Side-chain edits in a minibinder against a Pediococcus sigma-70 region 2 protein

The surface that the binder covers on its target, an RNA polymerase sigma-70 region 2 domain-containing protein from Pediococcus, is built mostly from helices. It includes a stretch rich in aromatic and polar side chains and a largely hydrophobic patch toward the C-terminus, with charged residues around both. The binder is a helical miniprotein of 76 residues. All structures and outcomes described here come from computation, with none measured experimentally.

Target sequence: MEKQTVQDAFKFLYQENREKIIYGAAKKLHLHPAQTNYEDFIQEGYLTFVQAYDRYPSSPLDNPQKFCIYAYQAVYWRFLDLIRQSNRLADQIEVNPLPLVNQAHSNLEEAFEAIYQDELFAQLYNSCTKSEQMFLIDCYVYHLKSSEIACKHHVSRQCVSNWRRRVGNKALAYLTKSRP

Starting binder sequence: MSKEEKKEAFKEAMRELGDEIIEAVVNELKSDNELFEEVLEKAGISIEEAEDVLVELLDILNSYLRMVRIFFVPEN

A model of the two together, with the target as the first chain:
């Protein structure tokens, strides 16, 4: 890894407010600045951007907007992969799931706003019962796994599995009716 | 095929289609061909507008993929 390439990538990133790519991806995934691991996600976002800059087949300077769209998608998918990795590690090590739960989203109004900004998830939410709506927020906004949802609501994992099945069947109906 | 088998086959097809679409978009963004620029010119979209427009399209595709991952991919 070349130090000059890393320096060039950071110089590019700090121009034209391109850091918005990293924070925009975090916001789209509802990662809240007050959650414990937020800075770890942001640091990974910077590293992913630098890797994208280094590995891009042409020079990012030749078409900066095209590169930035590519970098946005790379950062978005990296954050999703990290969320899934965090869930698997918590299960394997039995790390206290409560510290990994996003406690910064105590405001239900913010959770409603987050889900309504996504048209597909808003439609699904509106078709759900109250318990299914709480489950959907936990999955979509808070990124909770089934064990964490069961713990949060003081219900069995089977109860959460039933919620997931019922909401999943509704999601399947929407996905099969969707037209580009 | 049983109802359960048809449902699982459809879930797998949805996952594959989503992955193929994202891969195709990513590969086009990495390419050195001028198709991206030609499409923008035909659509009357400035290069400054392109980032927002394409990010919005990616956000729609990513929403479909998130729904698939949440409900149709095992948690492991």
């Amino acid at each position: 890894m070349e130090k000059q390439t890393v320096q060039d990538a950071f110089k590019f990133l700090y121009q034209e407010n391109r850091e918005k790519i990293i924070y925009g991806a975090a916001k789209k995934l509802h990662l809240h600045p007050a959650q414990t691991n937020y800075e770890d996600f942001i640091q990974e976002g910077y590293l992913t951007f630098v890797q994208a800059y280094d590995r891009y087949p042409s020079s990012p300077l030749d078409n900066p907007q095209k590169f930035c769209i590519y970098a946005y998608q790379a950062v978005y998918w990296r954050f999703l992969d990290l969320i899934r990795q965090s869930n698997r590690l918590a299960d394997q090590i039995e790390v206290n799931p409560l510290p990994l739960v996003n406690q910064a989203h105590s405001n239900l109004e913010e959770a409603f706003e987050a889900i309504y900004q996504d048209e597909l998830f808003a439609q699904l939410y509106n078709s759900c019962t109250k318990s299914e709506q709480m489950f959907l927020i936990d999955c979509y906004v808070y990124h909770l796994k089934s064990s964490e949802i069961a713990c949060k609501h003081h219900v069995s994992r089977q109860c959460v599995s039933n919620w997931r099945r019922r909401v999943g069947n509704k999601a399947l109906a929407y996905l099969t009716k969707s037209r580009p | 095929m049983s109802k359960e088998e048809k449902k699982e086959a459809f879930k797998e097809a949805m996952r594959e289609l989503g992955d193929e679409i994202i891969e195709a978009v990513v590969n086009e963004l990495k390419s050195d061909n001028e198709l991206f620029e030609e499409v923008l010119e035909k659509a009357g979209i400035s290069i400054e507008e392109a980032e927002d427009v394409l990010v919005e399209l990616l956000d729609i595709l990513n929403s479909y993929l998130r729904m698939v991952r949440i409900f149709f991919v095992p948690e492991n």

Edits always refer to the binder. Each mutant is made from, and compared with, the best design so far, called the baseline.

The first mutant, L58K+N76H, has a much lower predicted affinity than the starting design. Binder L58, in helix 4, originally rests against target I69 and Q73, while the terminal N76 only grazes target R84 and R88. The mutant cannot be placed reliably, so its contacts are unknown. Putting a charge at a packed leucine site is the likelier cause, although the edits are not separated.

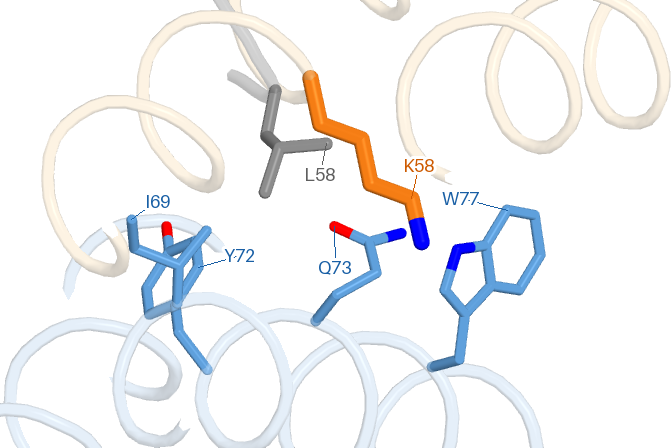
L58K, overlaid on the earlier pose near target I69, Y72, Q73 and W77, with the old side chain gray, the new one orange and target residues blue. Each close-up shows one of several predicted models, with close polar atoms joined by dashes; the text goes by what most predictions agree on, which may be fewer bonds.

With L58M+F71L, predicted affinity is essentially unchanged, and the baseline stays. M58 keeps the leucine's contacts and adds target Y72. Further along helix 4, the smaller L71 still meets target F135, V167 and G168 but no longer reaches L124, L136 or A171. Both sites appear to accept another hydrophobic side chain, though opposing effects could be cancelling.

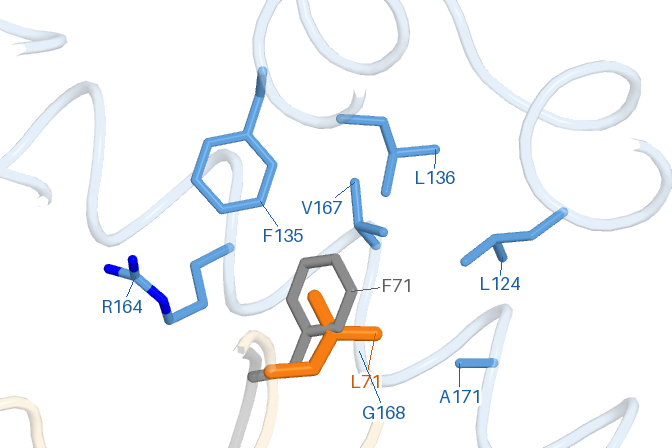
F71L among target L124, F135, L136, V167, G168 and A171.

L65I+R66K is predicted to bind far more weakly. In the baseline, binder L65 lies against target W77. Its helix 4 neighbour R66 touches target L29, L80, F121 and Y140, and hydrogen bonds to H143 and the Y140 backbone. No dependable arrangement emerges for the mutant. Lysine keeps the charge, but may be unable to replace arginine's longer reach and broad hydrogen-bonding group.

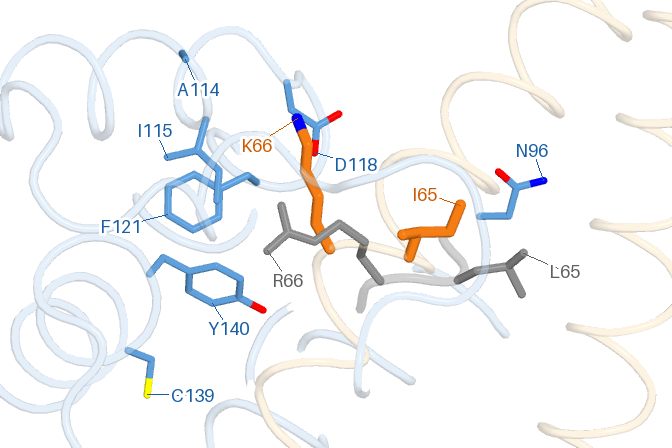
R66K and L65I, shown with target D118, F121, C139 and Y140.

Predicted affinity also decreases sharply for E51R+R66Y, whose position on the target is uncertain. Binder E51, in helix 3, only brushes the region around target K20 and Q65, whereas R66 is closely engaged. Tyrosine may fit the arginine's site poorly, but the charge reversal at position 51 could contribute too.

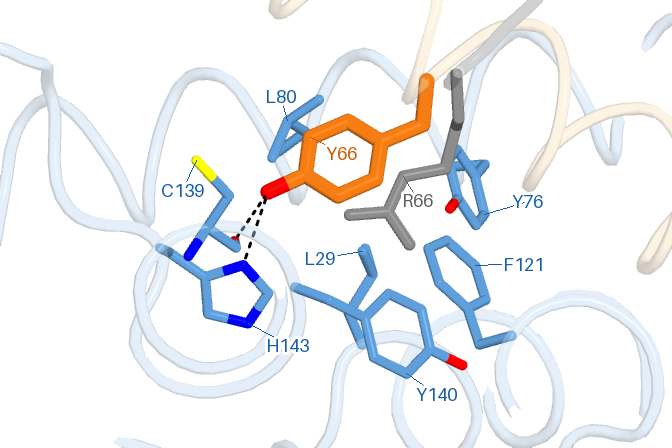
R66Y with target L29, Y76, L80, F121, Y140 and H143.

R69P+F71N is predicted to destabilize the complex severely, and gives no trustworthy bound structure. In the baseline, binder R69 leans on target W77 and forms a salt bridge with D81, and binder F71 occupies the hydrophobic patch. Proline probably disturbs helix 4, while asparagine brings a polar amide to a nonpolar site. Either could explain the loss.

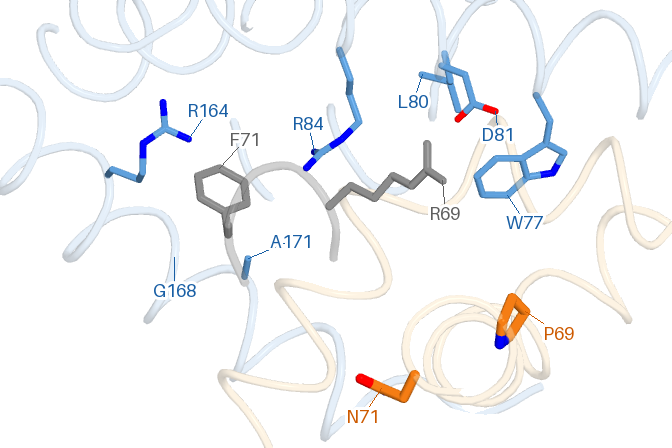
F71N and R69P, overlaid on the earlier pose near target W77, D81, G168 and A171.

For A50M+R66G, predicted affinity is again much lower. Binder A50, in helix 3, has no consistent partner on the target, and the mutant's placement is unresolved. Glycine removes the whole side chain through which R66 engages the target and also favors helices less, making it the stronger suspect.

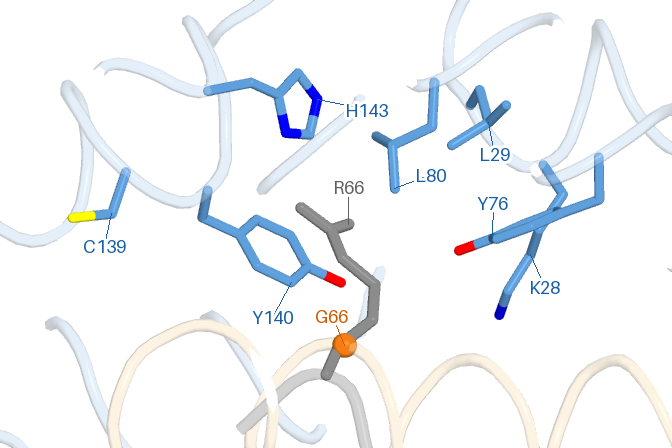
R66G with target L29, Y76, L80, Y140 and H143.

D19P+I60L+L65I is predicted to bind more tightly, and all three edits enter the baseline. Position 19, in helix 1, makes no lasting target contact before or after. In helix 4, L60 now just reaches target L120, and I65 lies against target W77 as the leucine did. Elsewhere, binder R15 gains a salt bridge with target E119 and binder N62 settles against W77, while binder F10 leaves target L172. A small readjustment of the binder may be responsible, but no single edit can be credited.

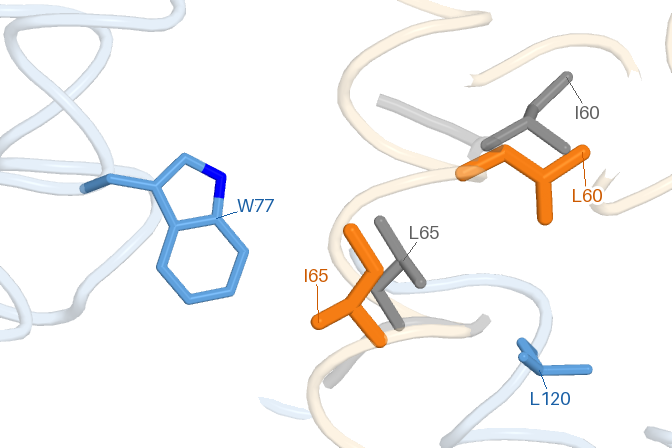
L65I and I60L beside target W77 and L120.

Against this new baseline, E20R+E51R+E75A shows a large decrease in predicted affinity and has no reliable placement. The edits remove salt bridges from binder E20, in helix 1, to target R179, and from binder E75, in the tail, to target R164. E75 also hydrogen bonds to target S146, and binder E51 touches target I69. Losing acidic partners for the target's arginines is a plausible cause.

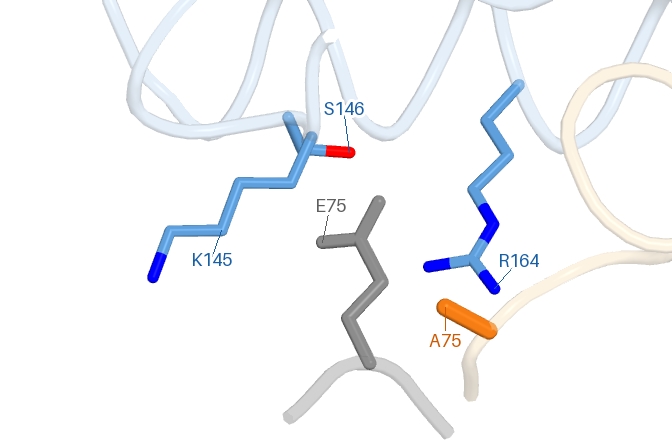
E75A, overlaid on the earlier pose near target K145, S146 and R164.

E28K+N62F is predicted to bind much more weakly. The binder's loop residue E28 only skims target K66, but N62, in helix 4, sits against target Y76 and W77 and hydrogen bonds to Q73 and W77. The mutant's contacts cannot be established. Phenylalanine cannot form those bonds and may be too bulky, despite the aromatic surroundings.

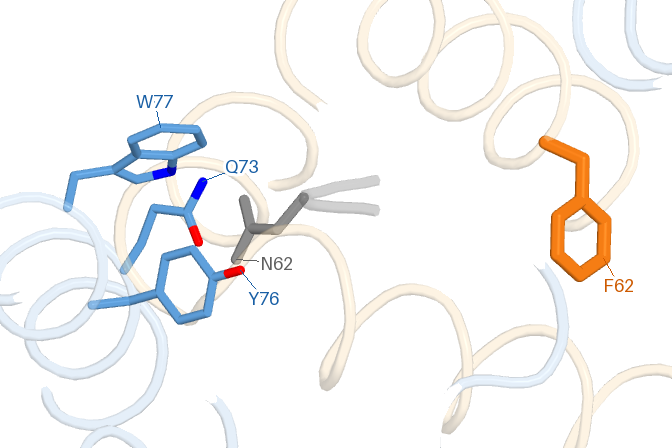
N62F, overlaid on the earlier pose near target Q73, Y76 and W77.

With L29E+M67I, predicted affinity increases greatly, and the pair is carried forward. Binder L29, in a loop, had touched target K66, I69 and Y70 and bonded through its backbone to Y56, whereas E29 has no persistent contact. In helix 4, I67 keeps target L120 and L175, gives up F121, L124 and A171, and adds Y140. The binder also shifts, pairing its K11 with target E119 in place of R15 and bringing its P19 onto target T176. The mostly lost contacts at the edited sites do not explain the gain, which may come from this repositioning.

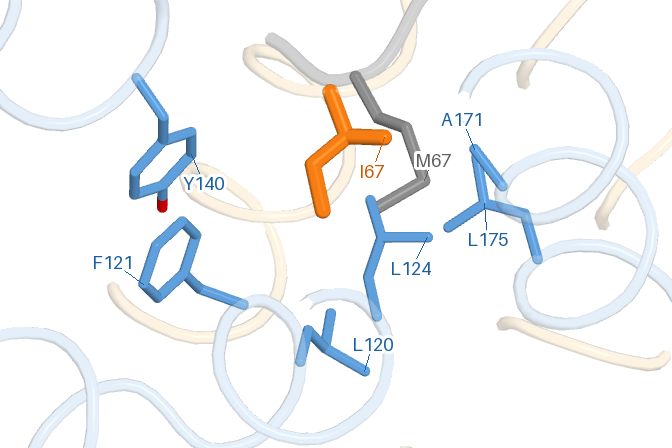
M67I among target L120, F121, L124, Y140, A171 and L175.

I67M+F71L is predicted to stabilize the complex further and becomes the baseline. The restored methionine regains target F121, L124 and A171, while L71 retains only target V167 and G168. In helix 1, binder R15 and I22 gain contacts with target T176 and L175, respectively. Since F71L earlier belonged to a neutral pair, better filling by the flexible methionine is a reasonable, unproven explanation. The preceding gain evidently does not depend on keeping I67.

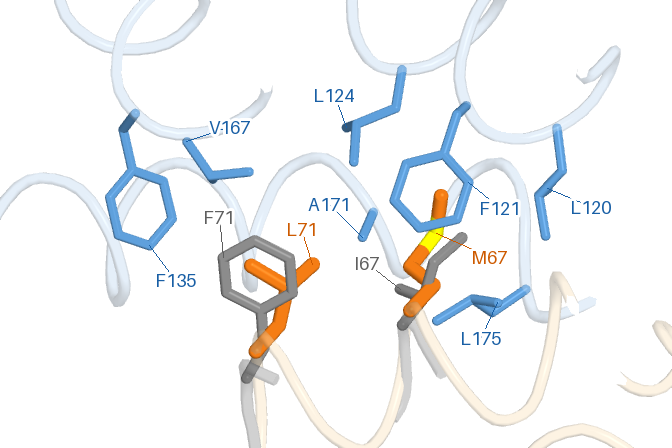
F71L and I67M with target L120, F121, L124, F135, V167, A171 and L175.

Predicted affinity is lower for S63H+R66L. Binder S63, in helix 4, hydrogen bonds to target K28 and D118; histidine touches more of the surface but keeps only the D118 bond. L66 retains contact with target Y140, losing the arginine's bond to that backbone and its contacts with Y76, W77, L80 and F121. The histidine's added bulk apparently does not make up for these losses.

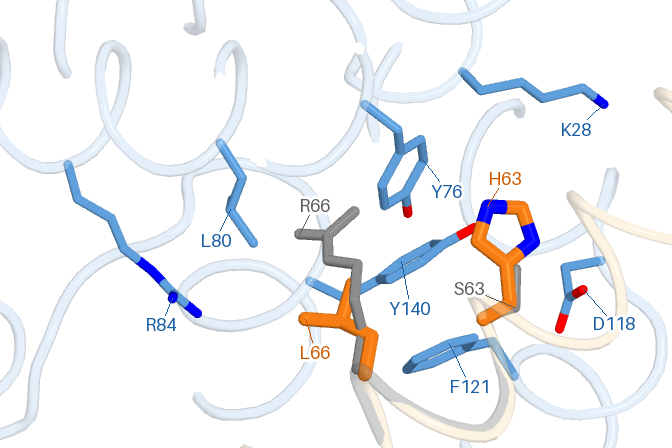
R66L and S63H with target K28, Y76, L80, D118, F121 and Y140.

R15K+E51K leaves predicted affinity about where it was and is not retained. K15 stays on target T176 and trades contact with Y174 for a backbone hydrogen bond to K177. K51 turns an unfavorable approach to target E16 into a salt bridge, but loses the hydrogen bond to Q65. These exchanges may balance, or may matter little at the interface's edge.

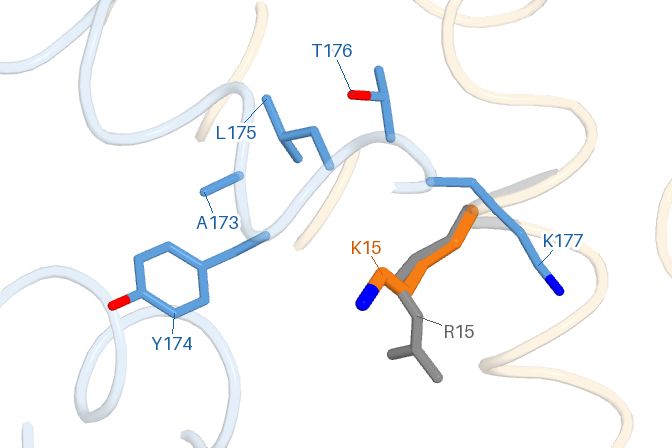
R15K beside target Y174, L175, T176 and K177.

M67L+I70W+F72N is predicted to destabilize the complex strongly. All three sites lie in helix 4. L67 loses target L124, and W70 lies against target F135, R164, V167 and G168 instead of the isoleucine's partners F121, C139 and Y140. N72 gives up the phenylalanine's contacts with target G168 and L172. The changes suggest a poorer hydrophobic fit, without showing which edit costs most.

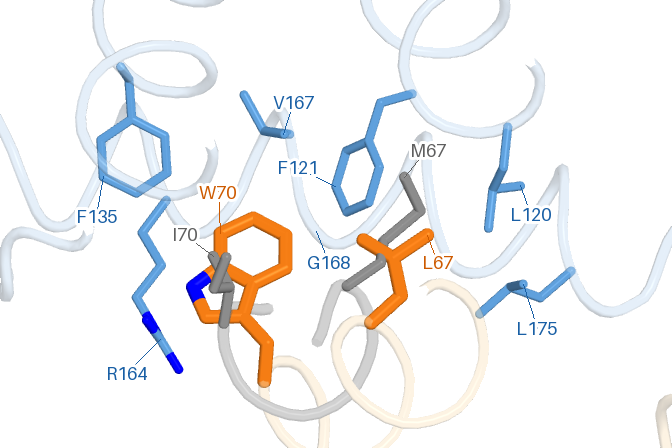
I70W and M67L with target L120, F121, F135, R164, V167 and L175.

For K11M+S63N, predicted affinity decreases. In helix 1, M11 loses the lysine's salt bridge to target E119 and scarcely reaches L120. N63 keeps the hydrogen bond to target D118 but exchanges the one to K28 for one to Y140. Each edit removes an interaction with a charged target residue, which may account for the decline.

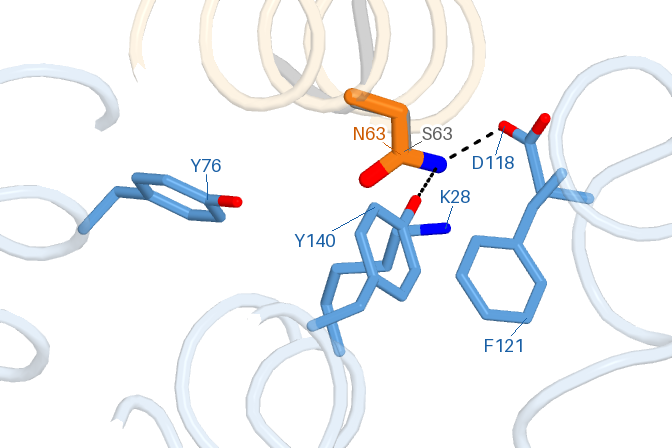
S63N near target K28, Y76, D118, F121 and Y140.

E37H+R66N+L71F has a far lower predicted affinity. In helix 2, H37 replaces a salt bridge to target K66 with contacts to Y70 and Q73. The short N66 touches only target F121, while F71 recovers its broad contact with the hydrophobic patch. Because phenylalanine occupied that site in earlier baselines, the loss of R66, perhaps with that of the salt bridge, is the likelier cause.

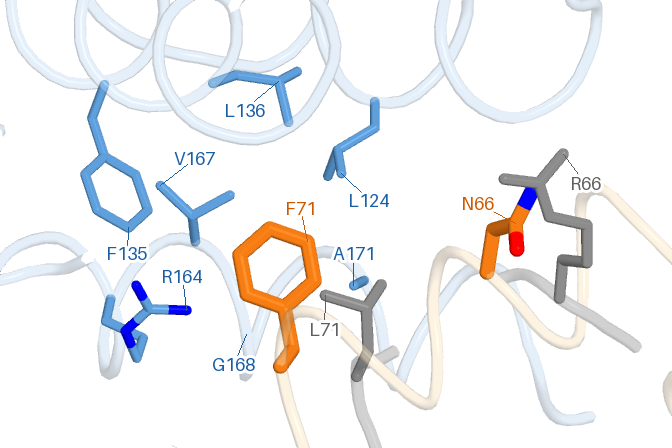
L71F and R66N, shown with target L124, F135, L136, V167 and A171.

R66K+L71N is predicted to bind far more weakly. K66 still hydrogen bonds to the target's Y140 backbone and adds a bond to H143, but no longer lies against Y76, W77, L80 or F121. N71 stays beside target V167 and G168 and bonds to the G168 backbone. The new hydrogen bonds seem a poor exchange for the arginine's packing and the leucine's nonpolar surface.

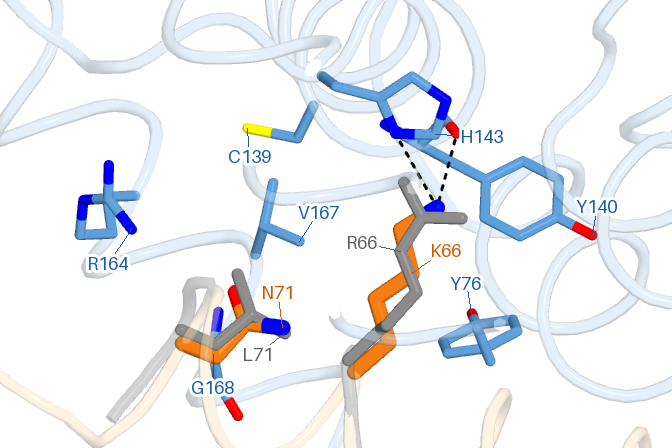
R66K and L71N with target Y76, Y140, H143, V167 and G168.

With N33H+E51W+V68L, predicted affinity is lower. H33, in helix 2, touches target I69 and Y70 but loses the asparagine's hydrogen bond to the Y70 backbone. W51 spreads over target R18, K20, Q65 and C68, swapping a bond to Q65 for a backbone bond to K20. L68, in helix 4, presses more closely on target L175, while binder I22 and R15 lose target L175 and T176, respectively. The larger side chains may displace useful contacts as they make new ones.

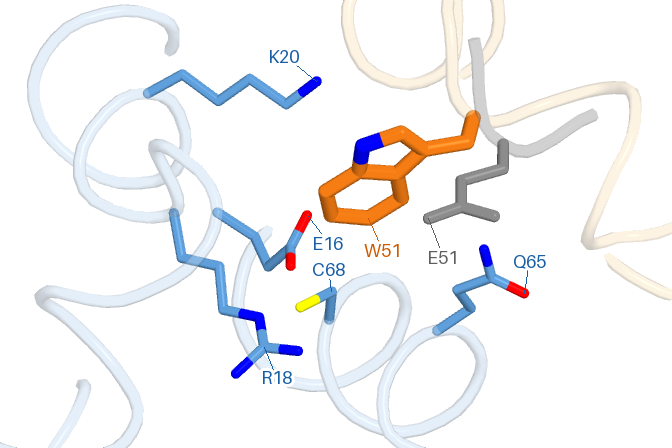
E51W beside target E16, R18, K20, Q65 and C68.

The best design overall is therefore D19P+L29E+I60L+L65I+F71L, with methionine restored at position 67. Its predicted affinity is much higher than that of the starting design, and its interface is modelled with confidence.

Final binder sequence: MSKEEKKEAFKEAMRELGPEIIEAVVNEEKSDNELFEEVLEKAGISIEEAEDVLVELLDLLNSYIRMVRILFVPEN

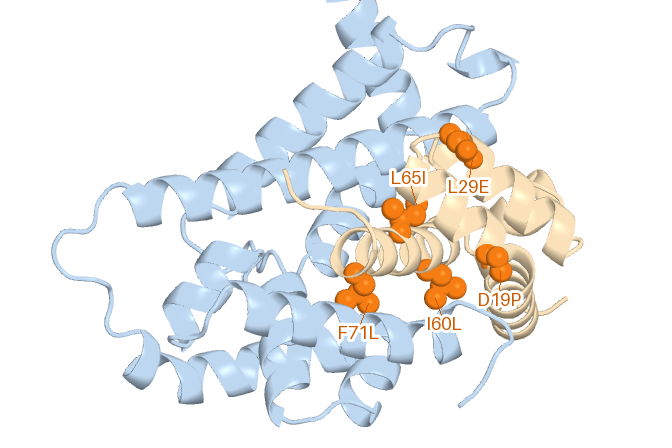
The whole final complex, with the target pale blue, the binder pale orange and side chains that differ from the start as orange spheres.

Taken together, the predictions favor a binder whose helix 4 carries the interface. Its early part needs a hydrophobic residue at position 58 against target I69, followed by small hydrogen-bonding residues: N62 for target Q73, and S63 for target K28 and D118. At position 66 the preference appears to be arginine, which both lies along the target's aromatic residues and bonds to its Y140 backbone. Every mutant replacing it has lower predicted affinity, even with lysine, although each also carries another edit. For the hydrophobic patch, the predictions favor binder M67, I70 and F72, with leucine or phenylalanine at 71.

Around this core, the favored design pairs binder K11, E37 and E75 with target E119, K66 and R164, respectively, and has glutamate at position 29, whose role seems indirect. Since edits were always combined, these preferences remain inferences. The predictions argue against charged or polar residues at the hydrophobic sites, proline or glycine within helix 4, removal of these salt bridges, and bulky replacements that add contact at the cost of existing hydrogen bonds.